# Side-chain replacements in a nanobody against an AlpA family regulator

The nanobody covers a surface of helices and adjoining loops on its target, an AlpA family transcriptional regulator from Pseudomonadota. This surface combines nonpolar side chains, charged residues and exposed backbone near the C-terminus. All structures here are computed, and the effect of each sequence change is inferred from those predictions rather than measured.

Target sequence: MAQRTDTSTIPDALKNFDSLPDSANVRQSVVQGLVGCSAATVWRMVKRGSLPAPRKLSERVTTWNVGELRKALAE

Starting nanobody sequence: QVKLQESGGGLVQPGGSLRLSCASSVPNFGGYSMGWYRQAPGKQRELVAGIMLLSLTNYADSVKGRFTISRDDAKNTVFLQMNSLTTEDTAVYYCNARQVEDDKFRRYWGQGTQVTVSS

Backbone model:
């Protein structure tokens, strides 16, 4: 999935990240915007443990838990 | 060498306001996520407010609606406006800068500024 980093295409879940409950899940484009990096960097950070591992909602839907992301971003 | 310098702390009465500033020497300031943390005596350091890339903000529940984080990228400075202060806000407040480098988070900290809320 191509990442758009231009401010005119910010995903709603990224804009409203602060109001999401810890139980919510977000897709890769939100993670890329939170961290400020490419898709490739997200996956390398997951591999080395700097970001939490994603969860699969289905074969084609990979998401990250908001609470786990908040912990990683805070420390 | 990266340096973060906090200022604006002091003694204030309950209900009062303070504005903290953090001057930064980080290269490419606009590429950093900035934050304010605080630590009261005998407690763990906690996140107070963060301002991420694209100026996206987040706040600890205990400060939502009272504190506002902002940044001025032209001056390499981040601010924390603190309103409606209570004695529970008494702490040393630390500025923090964070970026992704070499596929991991790299963080820098200031030395802190004391905020004391007392009547």
């Amino acid at each position: 999935m191509a990442q758009r980093t231009d401010t005119s295409t910010i995903p709603d879940a990224l804009k409203n990240f602060d109001s999401l409950p810890d139980s919510a899940n977000v897709r890769q484009s939100v993670v890329q915007g939170l961290v400020g990096c490419s898709a490739a960097t997200v996956w390398r950070m997951v591999k080395r443990g700097s970001l939490p591992a994603p969860r699969k909602l289905s074969e084609r839907v990979t998401t990250w838990n908001v609470g786990e992301l908040r912990k990683a971003l805070a420390e | 060498q990266v340096k973060l310098q906090e200022s604006g702390g002091g003694l204030v009465q309950p209900g009062g306001s303070l504005r903290l500033s953090c001057a930064s020497s980080v290269p490419n300031f606009g590429g950093y996520s900035m934050g304010w943390y605080r630590q009261a005596p005998g407690k763990q350091r906690e996140l107070v407010a963060g301002i991420m890339l694209l100026s996206l903000t987040n706040y600890a529940d205990s400060v939502k609606g009272r504190f506002t984080i902002s940044r001025d990228d032209a001056k390499n400075t981040v601010f924390l406006q603190m309103n409606s202060l209570t004695t529970e806000d008494t702490a040393v407040y630390y500025c923090n800068a964070r970026q992704v480098e070499d596929d991991k988070f790299r963080r820098y900290w200031g030395q802190g500024t004391q905020v004391t809320v007392s009547s």

Numbering runs sequentially along each chain, without an antibody numbering scheme. Each mutant is made from and compared with the baseline, the best design up to that point. Replacements are always in the binder, whose three variable loops are called CDR1, CDR2 and CDR3.

## Y59K, D103G and R107Q

The backbone of Tyr59 in CDR2 hydrogen-bonds to target Asp18. In CDR3, Asp103 forms a salt bridge with target Arg44, and Arg107 bonds to the backbone of target Ala72 and Glu75. Replacing all three is predicted to be severely damaging. No reliable binding arrangement emerges, so the loss of the salt bridge is only one possible cause.

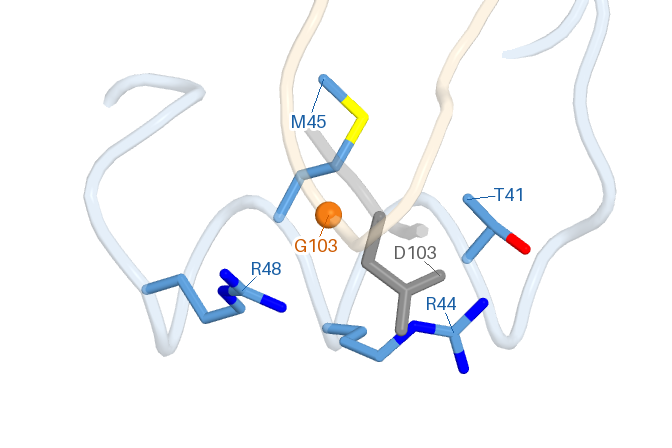
D103G beside target Thr41, Arg44, Met45 and Arg48, with the old side chain gray, the new one orange and target residues blue. Throughout, dashed lines are the polar contacts of just the one model drawn; the text follows the consensus of the predictions, so the two can differ.

## L54F, T57N and R107L

In CDR2, Leu54 rests on target Ile10 and Thr57 grazes target Asp18, while Arg107 holds the target's C-terminal backbone. The predicted effect is strongly negative, and the starting design remains the baseline. The binder's placement becomes uncertain. Leucine cannot make arginine's side-chain hydrogen bonds and phenylalanine needs more room, but neither effect is isolated.

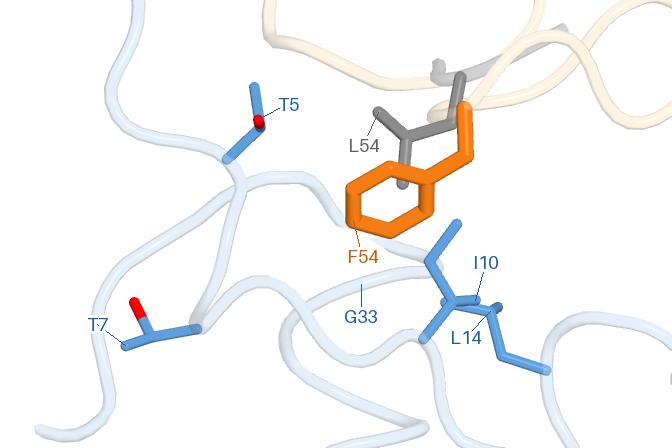
L54F with target Thr5, Thr7, Ile10, Leu14 and Gly33.

## R98K and V100I

Within CDR3, Arg98 lies against target Leu73 and bonds to its backbone, and Val100 contacts target Met45. The pair is predicted to be damaging and is set aside. Lys98 keeps the hydrogen bond but not the packing, while Ile100 extends to target Val35, Cys37 and Thr41. The lost packing may matter, though the contacts offer no clear explanation.

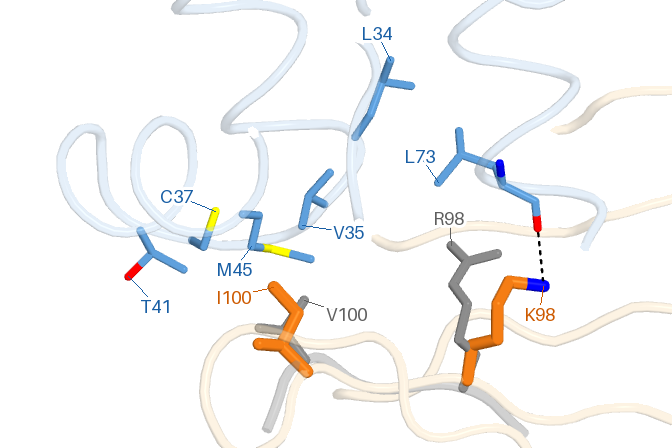
V100I and R98K among target Leu34, Val35, Cys37, Thr41, Met45 and Leu73.

## M52N, R98K and V100I

The same pair, facing target Leu73 and Met45, now accompanies a replacement of Met52, which lies on target Leu34 from CDR2. This mutant is predicted to be advantageous and becomes the baseline. Asn52 hydrogen-bonds to the backbone of target Gly33 and Leu34. Binder Leu54 also gains target Gly33, and the backbone of binder Asp103 bonds to target Ser50.

Since only M52N separates this mutant from the previous one, it accounts for the reversal in this background. A short amide probably suits exposed backbone better than methionine does.

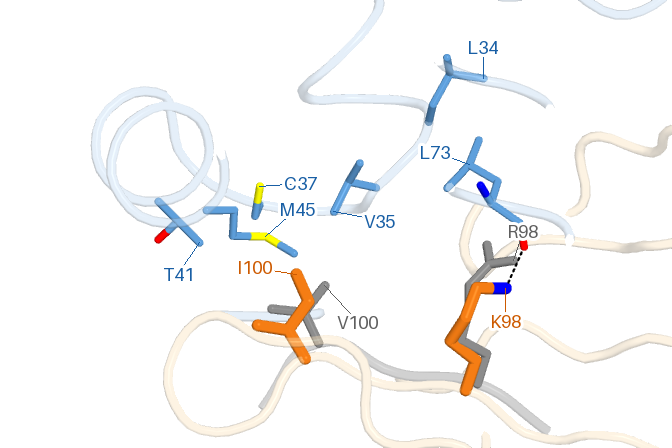
V100I and R98K with target Leu34, Val35, Cys37, Thr41, Met45 and Leu73.

## F29S, L56V and N58L

Phe29 in CDR1 has no lasting target contact; in CDR2, Leu56 meets target Leu14 and Asn58 meets target Asp18. These replacements are predicted to be tolerated, leaving the baseline unchanged. Val56 retains its partner, and Leu58 reaches target Phe17 and Leu73. That nonpolar contact may be offset by losses elsewhere, including hydrogen bonds from binder Lys98 and Arg107.

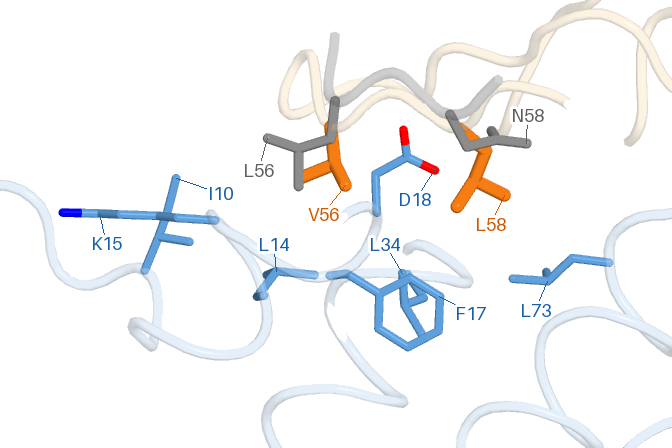
L56V and N58L near target Ile10, Leu14, Lys15, Phe17, Asp18, Leu34 and Leu73.

## Y32P and K104V

Tyr32 in CDR1 makes no persistent contact, and Lys104 in CDR3 sits near the like charge of target Arg48. Here the predicted effect is strongly negative, and the baseline stands. Pro32 contacts target Val35, but Val104 only brushes the surface, and framework residues Tyr37 and Leu47 lose target Ala74. Proline's constrained backbone may reshape CDR1 and shift the binder.

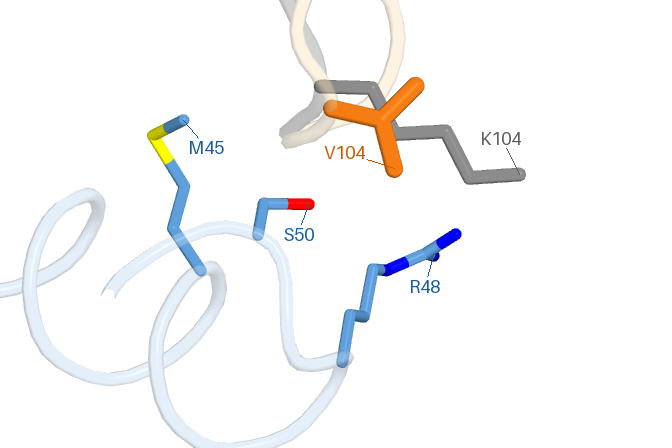
K104V beside target Met45, Arg48 and Ser50.

## S33I and K104V

Removal of the lysine near target Arg48 is now paired with replacement of Ser33, a CDR1 residue without a regular target partner. The combination is predicted to be advantageous, and both replacements are carried forward. Ile33 packs against target Val35, and Val104 against target Arg48 and Ser50. Added nonpolar contact and relief of charge repulsion are both plausible contributors. The result also casts suspicion on the proline in the previous mutant.

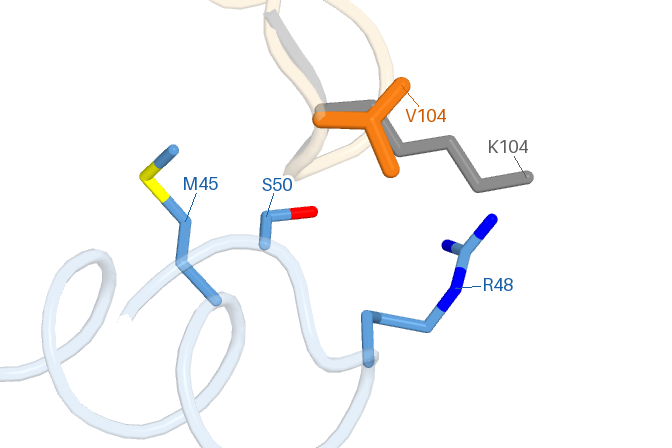
K104V with target Met45, Arg48 and Ser50.

## N58S and I100V

Asn58 contacts target Asp18, and Ile100 spans target Val35, Cys37, Thr41 and Met45. Shortening both is predicted to be tolerated, and the baseline is retained. Ser58 still meets Asp18, while Val100 keeps only Met45. Binder Phe105 regains target Leu51, which may compensate; isoleucine's wider reach appears dispensable here.

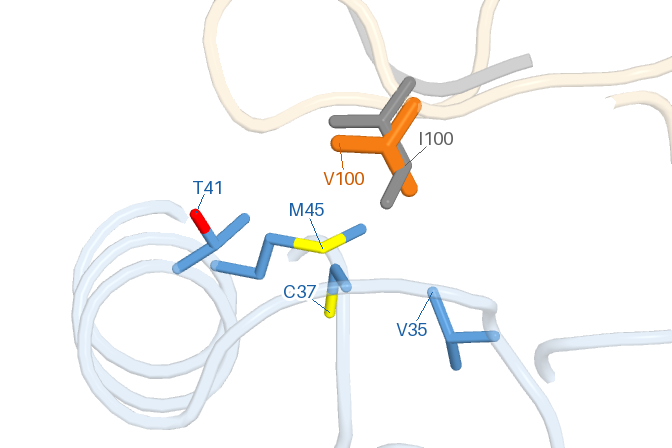
I100V facing target Val35, Cys37, Thr41 and Met45.

## N52L and L54Y

Asn52 bonds to the backbone of target Gly33 and Leu34, and Leu54 lies against target Ile10 and Gly33. A large negative effect is predicted, so neither replacement is kept. Tyr54 contacts target Ile10 and Leu14, but Leu52 scarcely reaches Leu34. Leucine resembles asparagine in size but lacks its amide, making the lost hydrogen bonds a likely cause, although tyrosine may contribute.

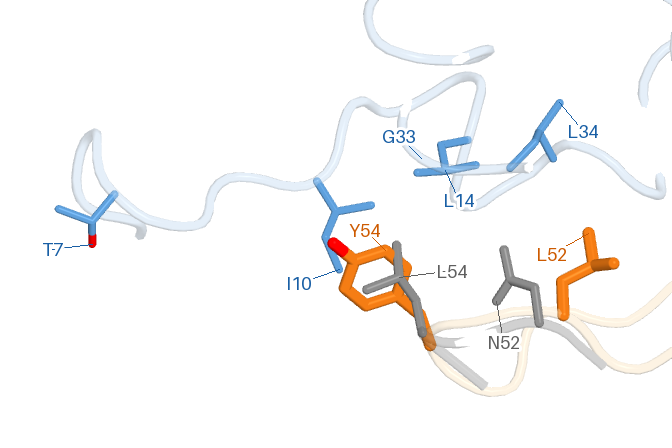
L54Y and N52L near target Thr7, Ile10, Leu14, Gly33 and Leu34.

## D103R and F105M

Asp103 pairs with target Arg44, while Phe105, also in CDR3, covers target Val35, Met45 and Leu73. The mutant is predicted to be severely damaging and is discarded. It has no dependable modelled position on the target. Arginine would bring positive charge toward target Arg44 and Arg48, and methionine would remove a rigid ring from a nonpolar patch; either could be responsible.

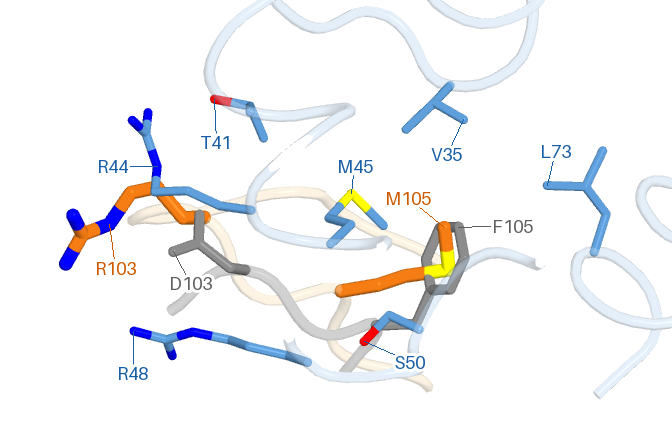
D103R and F105M with target Val35, Thr41, Arg44, Met45, Arg48, Ser50 and Leu73.

## L53Q and N58F

In CDR2, Leu53 rests on target Gly36 and Asn58 on target Asp18. The predicted effect is positive, making this mutant the baseline. Gln53 hydrogen-bonds to the backbone of target Val35, and Phe58 spreads across target Phe17, Asp18 and Leu34. An amide suits exposed backbone and a ring suits nonpolar neighbors, so both may help, even though binder Leu54 and Phe105 lose some packing.

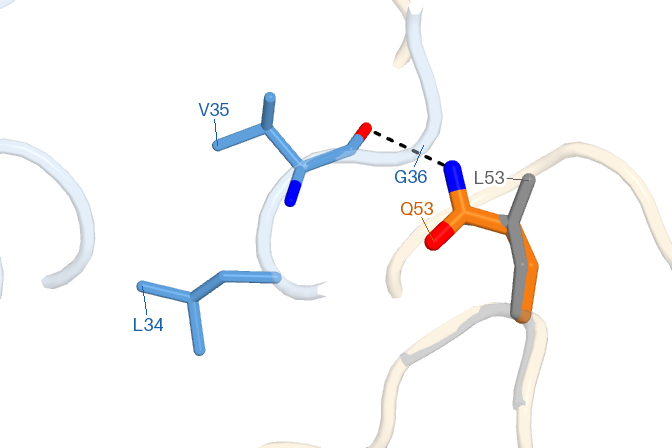
L53Q beside target Leu34, Val35 and Gly36.

## T57I and D103W

Thr57 lightly touches target Asp18, and Asp103 supplies the salt bridge to target Arg44. Changing both is predicted to be damaging, and the baseline holds. Ile57 remains peripheral. Trp103 covers target Thr41, Arg44, Met45 and Arg48, but the salt bridge disappears and binder Phe58 loses its nonpolar partners. Broader packing seems a poor substitute for complementary charge.

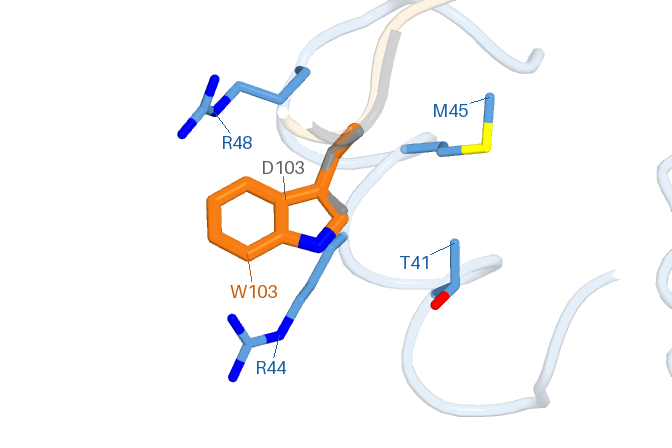
D103W against target Thr41, Arg44, Met45 and Arg48.

## I33L and V104L

Ile33 contacts target Val35, and Val104 contacts target Arg48. Leucine at both positions is predicted to be tolerated, with no change of baseline. Each keeps its partner, suggesting that these sites accept aliphatic side chains of somewhat different shapes.

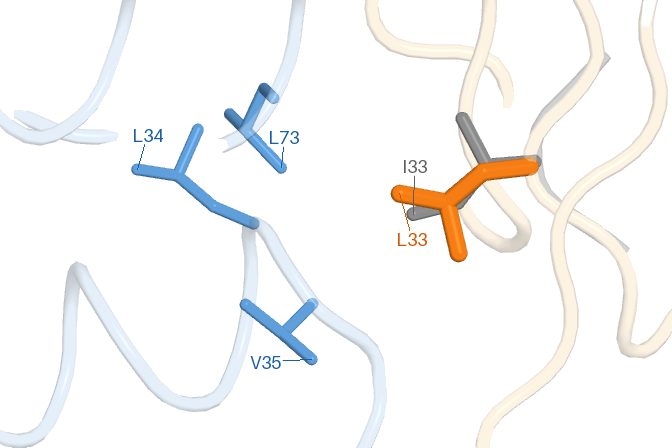
I33L near target Leu34, Val35 and Leu73.

## F58S and I100F

Phe58 covers target Phe17, Asp18 and Leu34, while Ile100 sits between target Val35, Cys37, Thr41 and Met45. The predicted effect is strongly negative, and the mutant is dropped. Ser58 retains only Asp18 and Phe100 only Met45, while binder residues 102, 104 and 105 also lose contacts. Serine at 58 was tolerated earlier in place of asparagine, but now forfeits a ring's packing. Phenylalanine at 100 may also be too bulky, displacing CDR3.

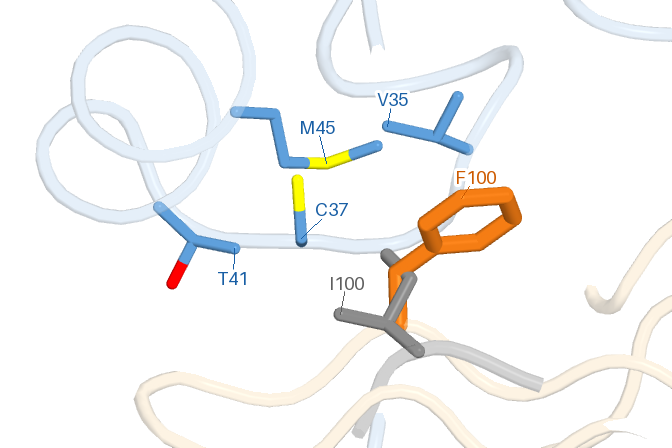
I100F facing target Val35, Cys37, Thr41 and Met45.

## Q53N and D102A

Gln53 bonds to the backbone of target Val35, and Asp102 in CDR3 uses its own backbone to bond to target Arg48. This pair is predicted to be highly damaging and is not adopted. Asn53 bonds to target Gly36 instead, Ala102 preserves the backbone bond, and binder Phe58 loses target Phe17 and Leu34. The shorter amide may shift CDR2, or the lost negative charge near Arg48 may matter.

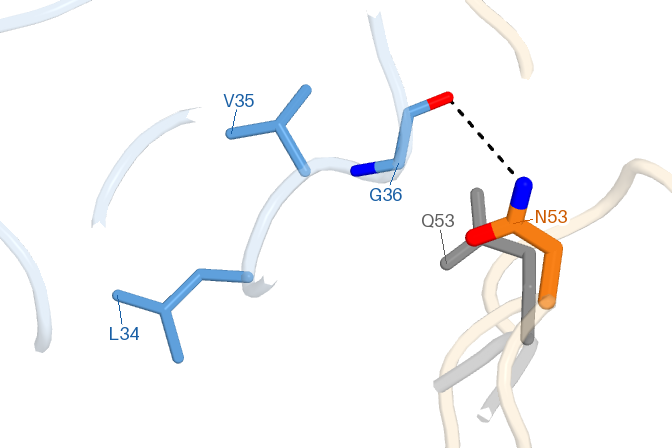
Q53N beside target Leu34, Val35 and Gly36.

## N52L and T57I

Asn52 anchors CDR2 to the backbone of target Gly33 and Leu34, whereas Thr57 only skims target Asp18. A strongly negative effect is predicted, leaving the baseline in place. Leu52 makes almost no contact, and Ile57 stays marginal. Binder Ile33 and Gln53 lose their interactions with target Val35, despite a new salt bridge from binder Lys64 to target Asp18. Both mutants containing N52L fare badly, supporting a role for the amide.

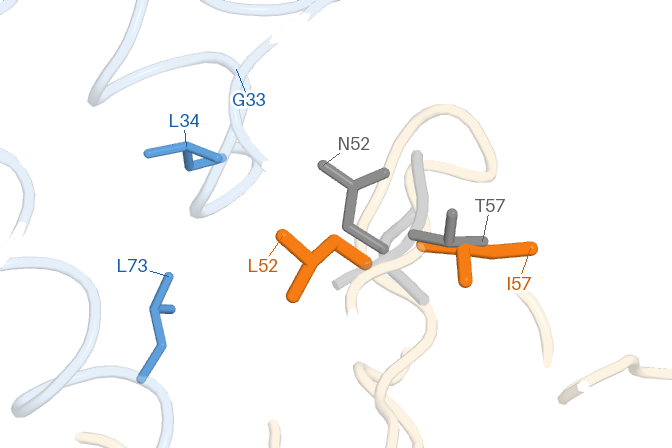
N52L and T57I with target Gly33, Leu34 and Leu73.

## L56V and R107N

Leu56 lies on target Leu14, and Arg107 packs against target Glu75 and bonds to its backbone. The replacements are predicted to be tolerated but are not carried forward. Val56 keeps its contact, Asn107 hardly reaches Glu75, and binder Phe58 trades target Phe17 and Leu34 for Leu73. Arg107 thus seems replaceable here, which cautions against blaming its loss alone for the first two outcomes.

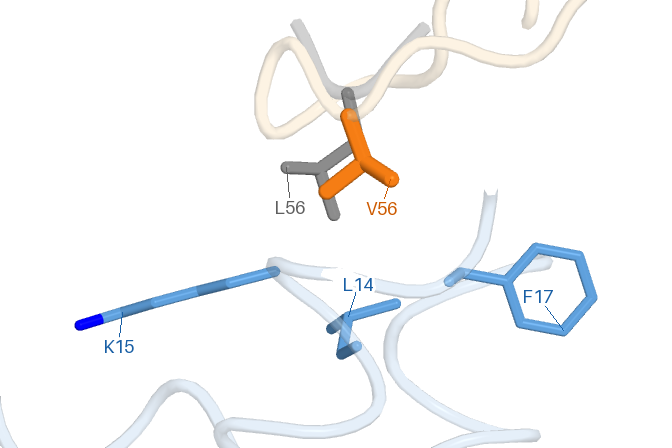
L56V near target Leu14, Lys15 and Phe17.

## I33A, I100S and D103V

Ile33 and Ile100 both contact target Val35, with Ile100 also reaching Cys37, Thr41 and Met45; Asp103 pairs with target Arg44. Together the replacements are predicted to be severely damaging, and the baseline is kept. No credible complex is obtained, probably because nonpolar packing and a salt bridge are removed at once.

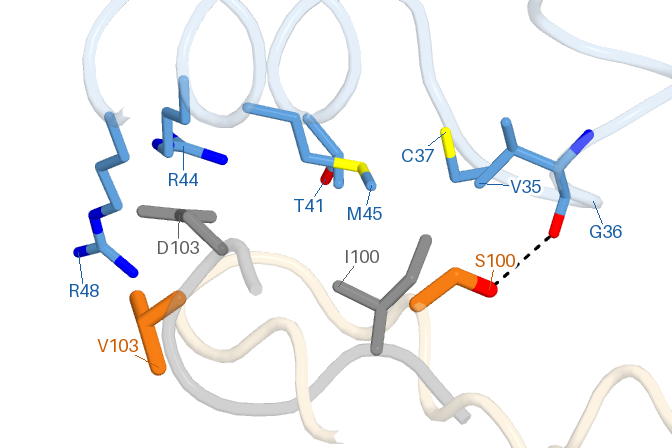
I100S and D103V with target Val35, Gly36, Cys37, Thr41, Arg44, Met45 and Arg48.

## The combined replacements and the interface

The best design carries S33I, M52N, L53Q, N58F, R98K, V100I and K104V. It is predicted to be far better than the start, with a confidently modelled interface.

Final nanobody sequence: QVKLQESGGGLVQPGGSLRLSCASSVPNFGGYIMGWYRQAPGKQRELVAGINQLSLTFYADSVKGRFTISRDDAKNTVFLQMNSLTTEDTAVYYCNAKQIEDDVFRRYWGQGTQVTVSS

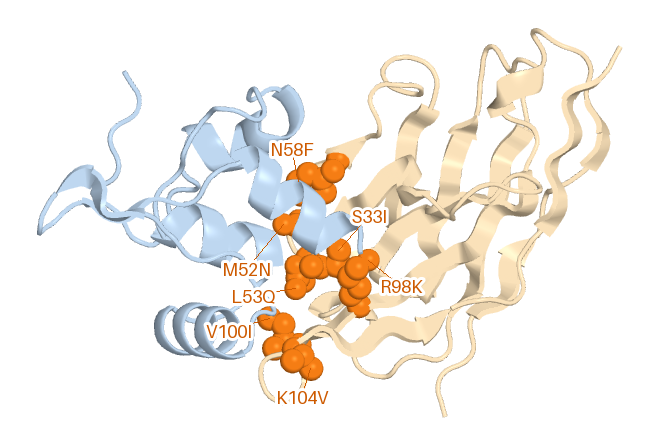
The whole final complex, with the target pale blue, the binder pale orange and side chains that differ from the start as orange spheres.

The predictions favor a binder that offers amides to the exposed backbone of target Gly33 to Val35. Asn52 has the clearest support, with Gln53 beside it. Around target Val35 and Met45 they favor nonpolar side chains: isoleucine or leucine at binder position 33, isoleucine or valine at 100, and the retained Phe105. Phe58 suits the patch at target Phe17 and Leu34, while leucine or valine serves at 56.

Near target Arg44 and Arg48, the predictions favor keeping Asp103, and probably Asp102, with an uncharged aliphatic residue at 104. Binder Tyr37, Lys98 and Arg107 hydrogen-bond to the target's C-terminal backbone, although position 107 shows some latitude.

The predictions disfavor leucine at 52, proline at 32, aromatic rings at 54 or 100, a shorter amide at 53 and loss of the acid at 103. Because these changes occur alongside others, each warning is an inference. Additional contacts alone do not ensure a better prediction; matching each side chain to the local backbone, charge and available space appears to matter more.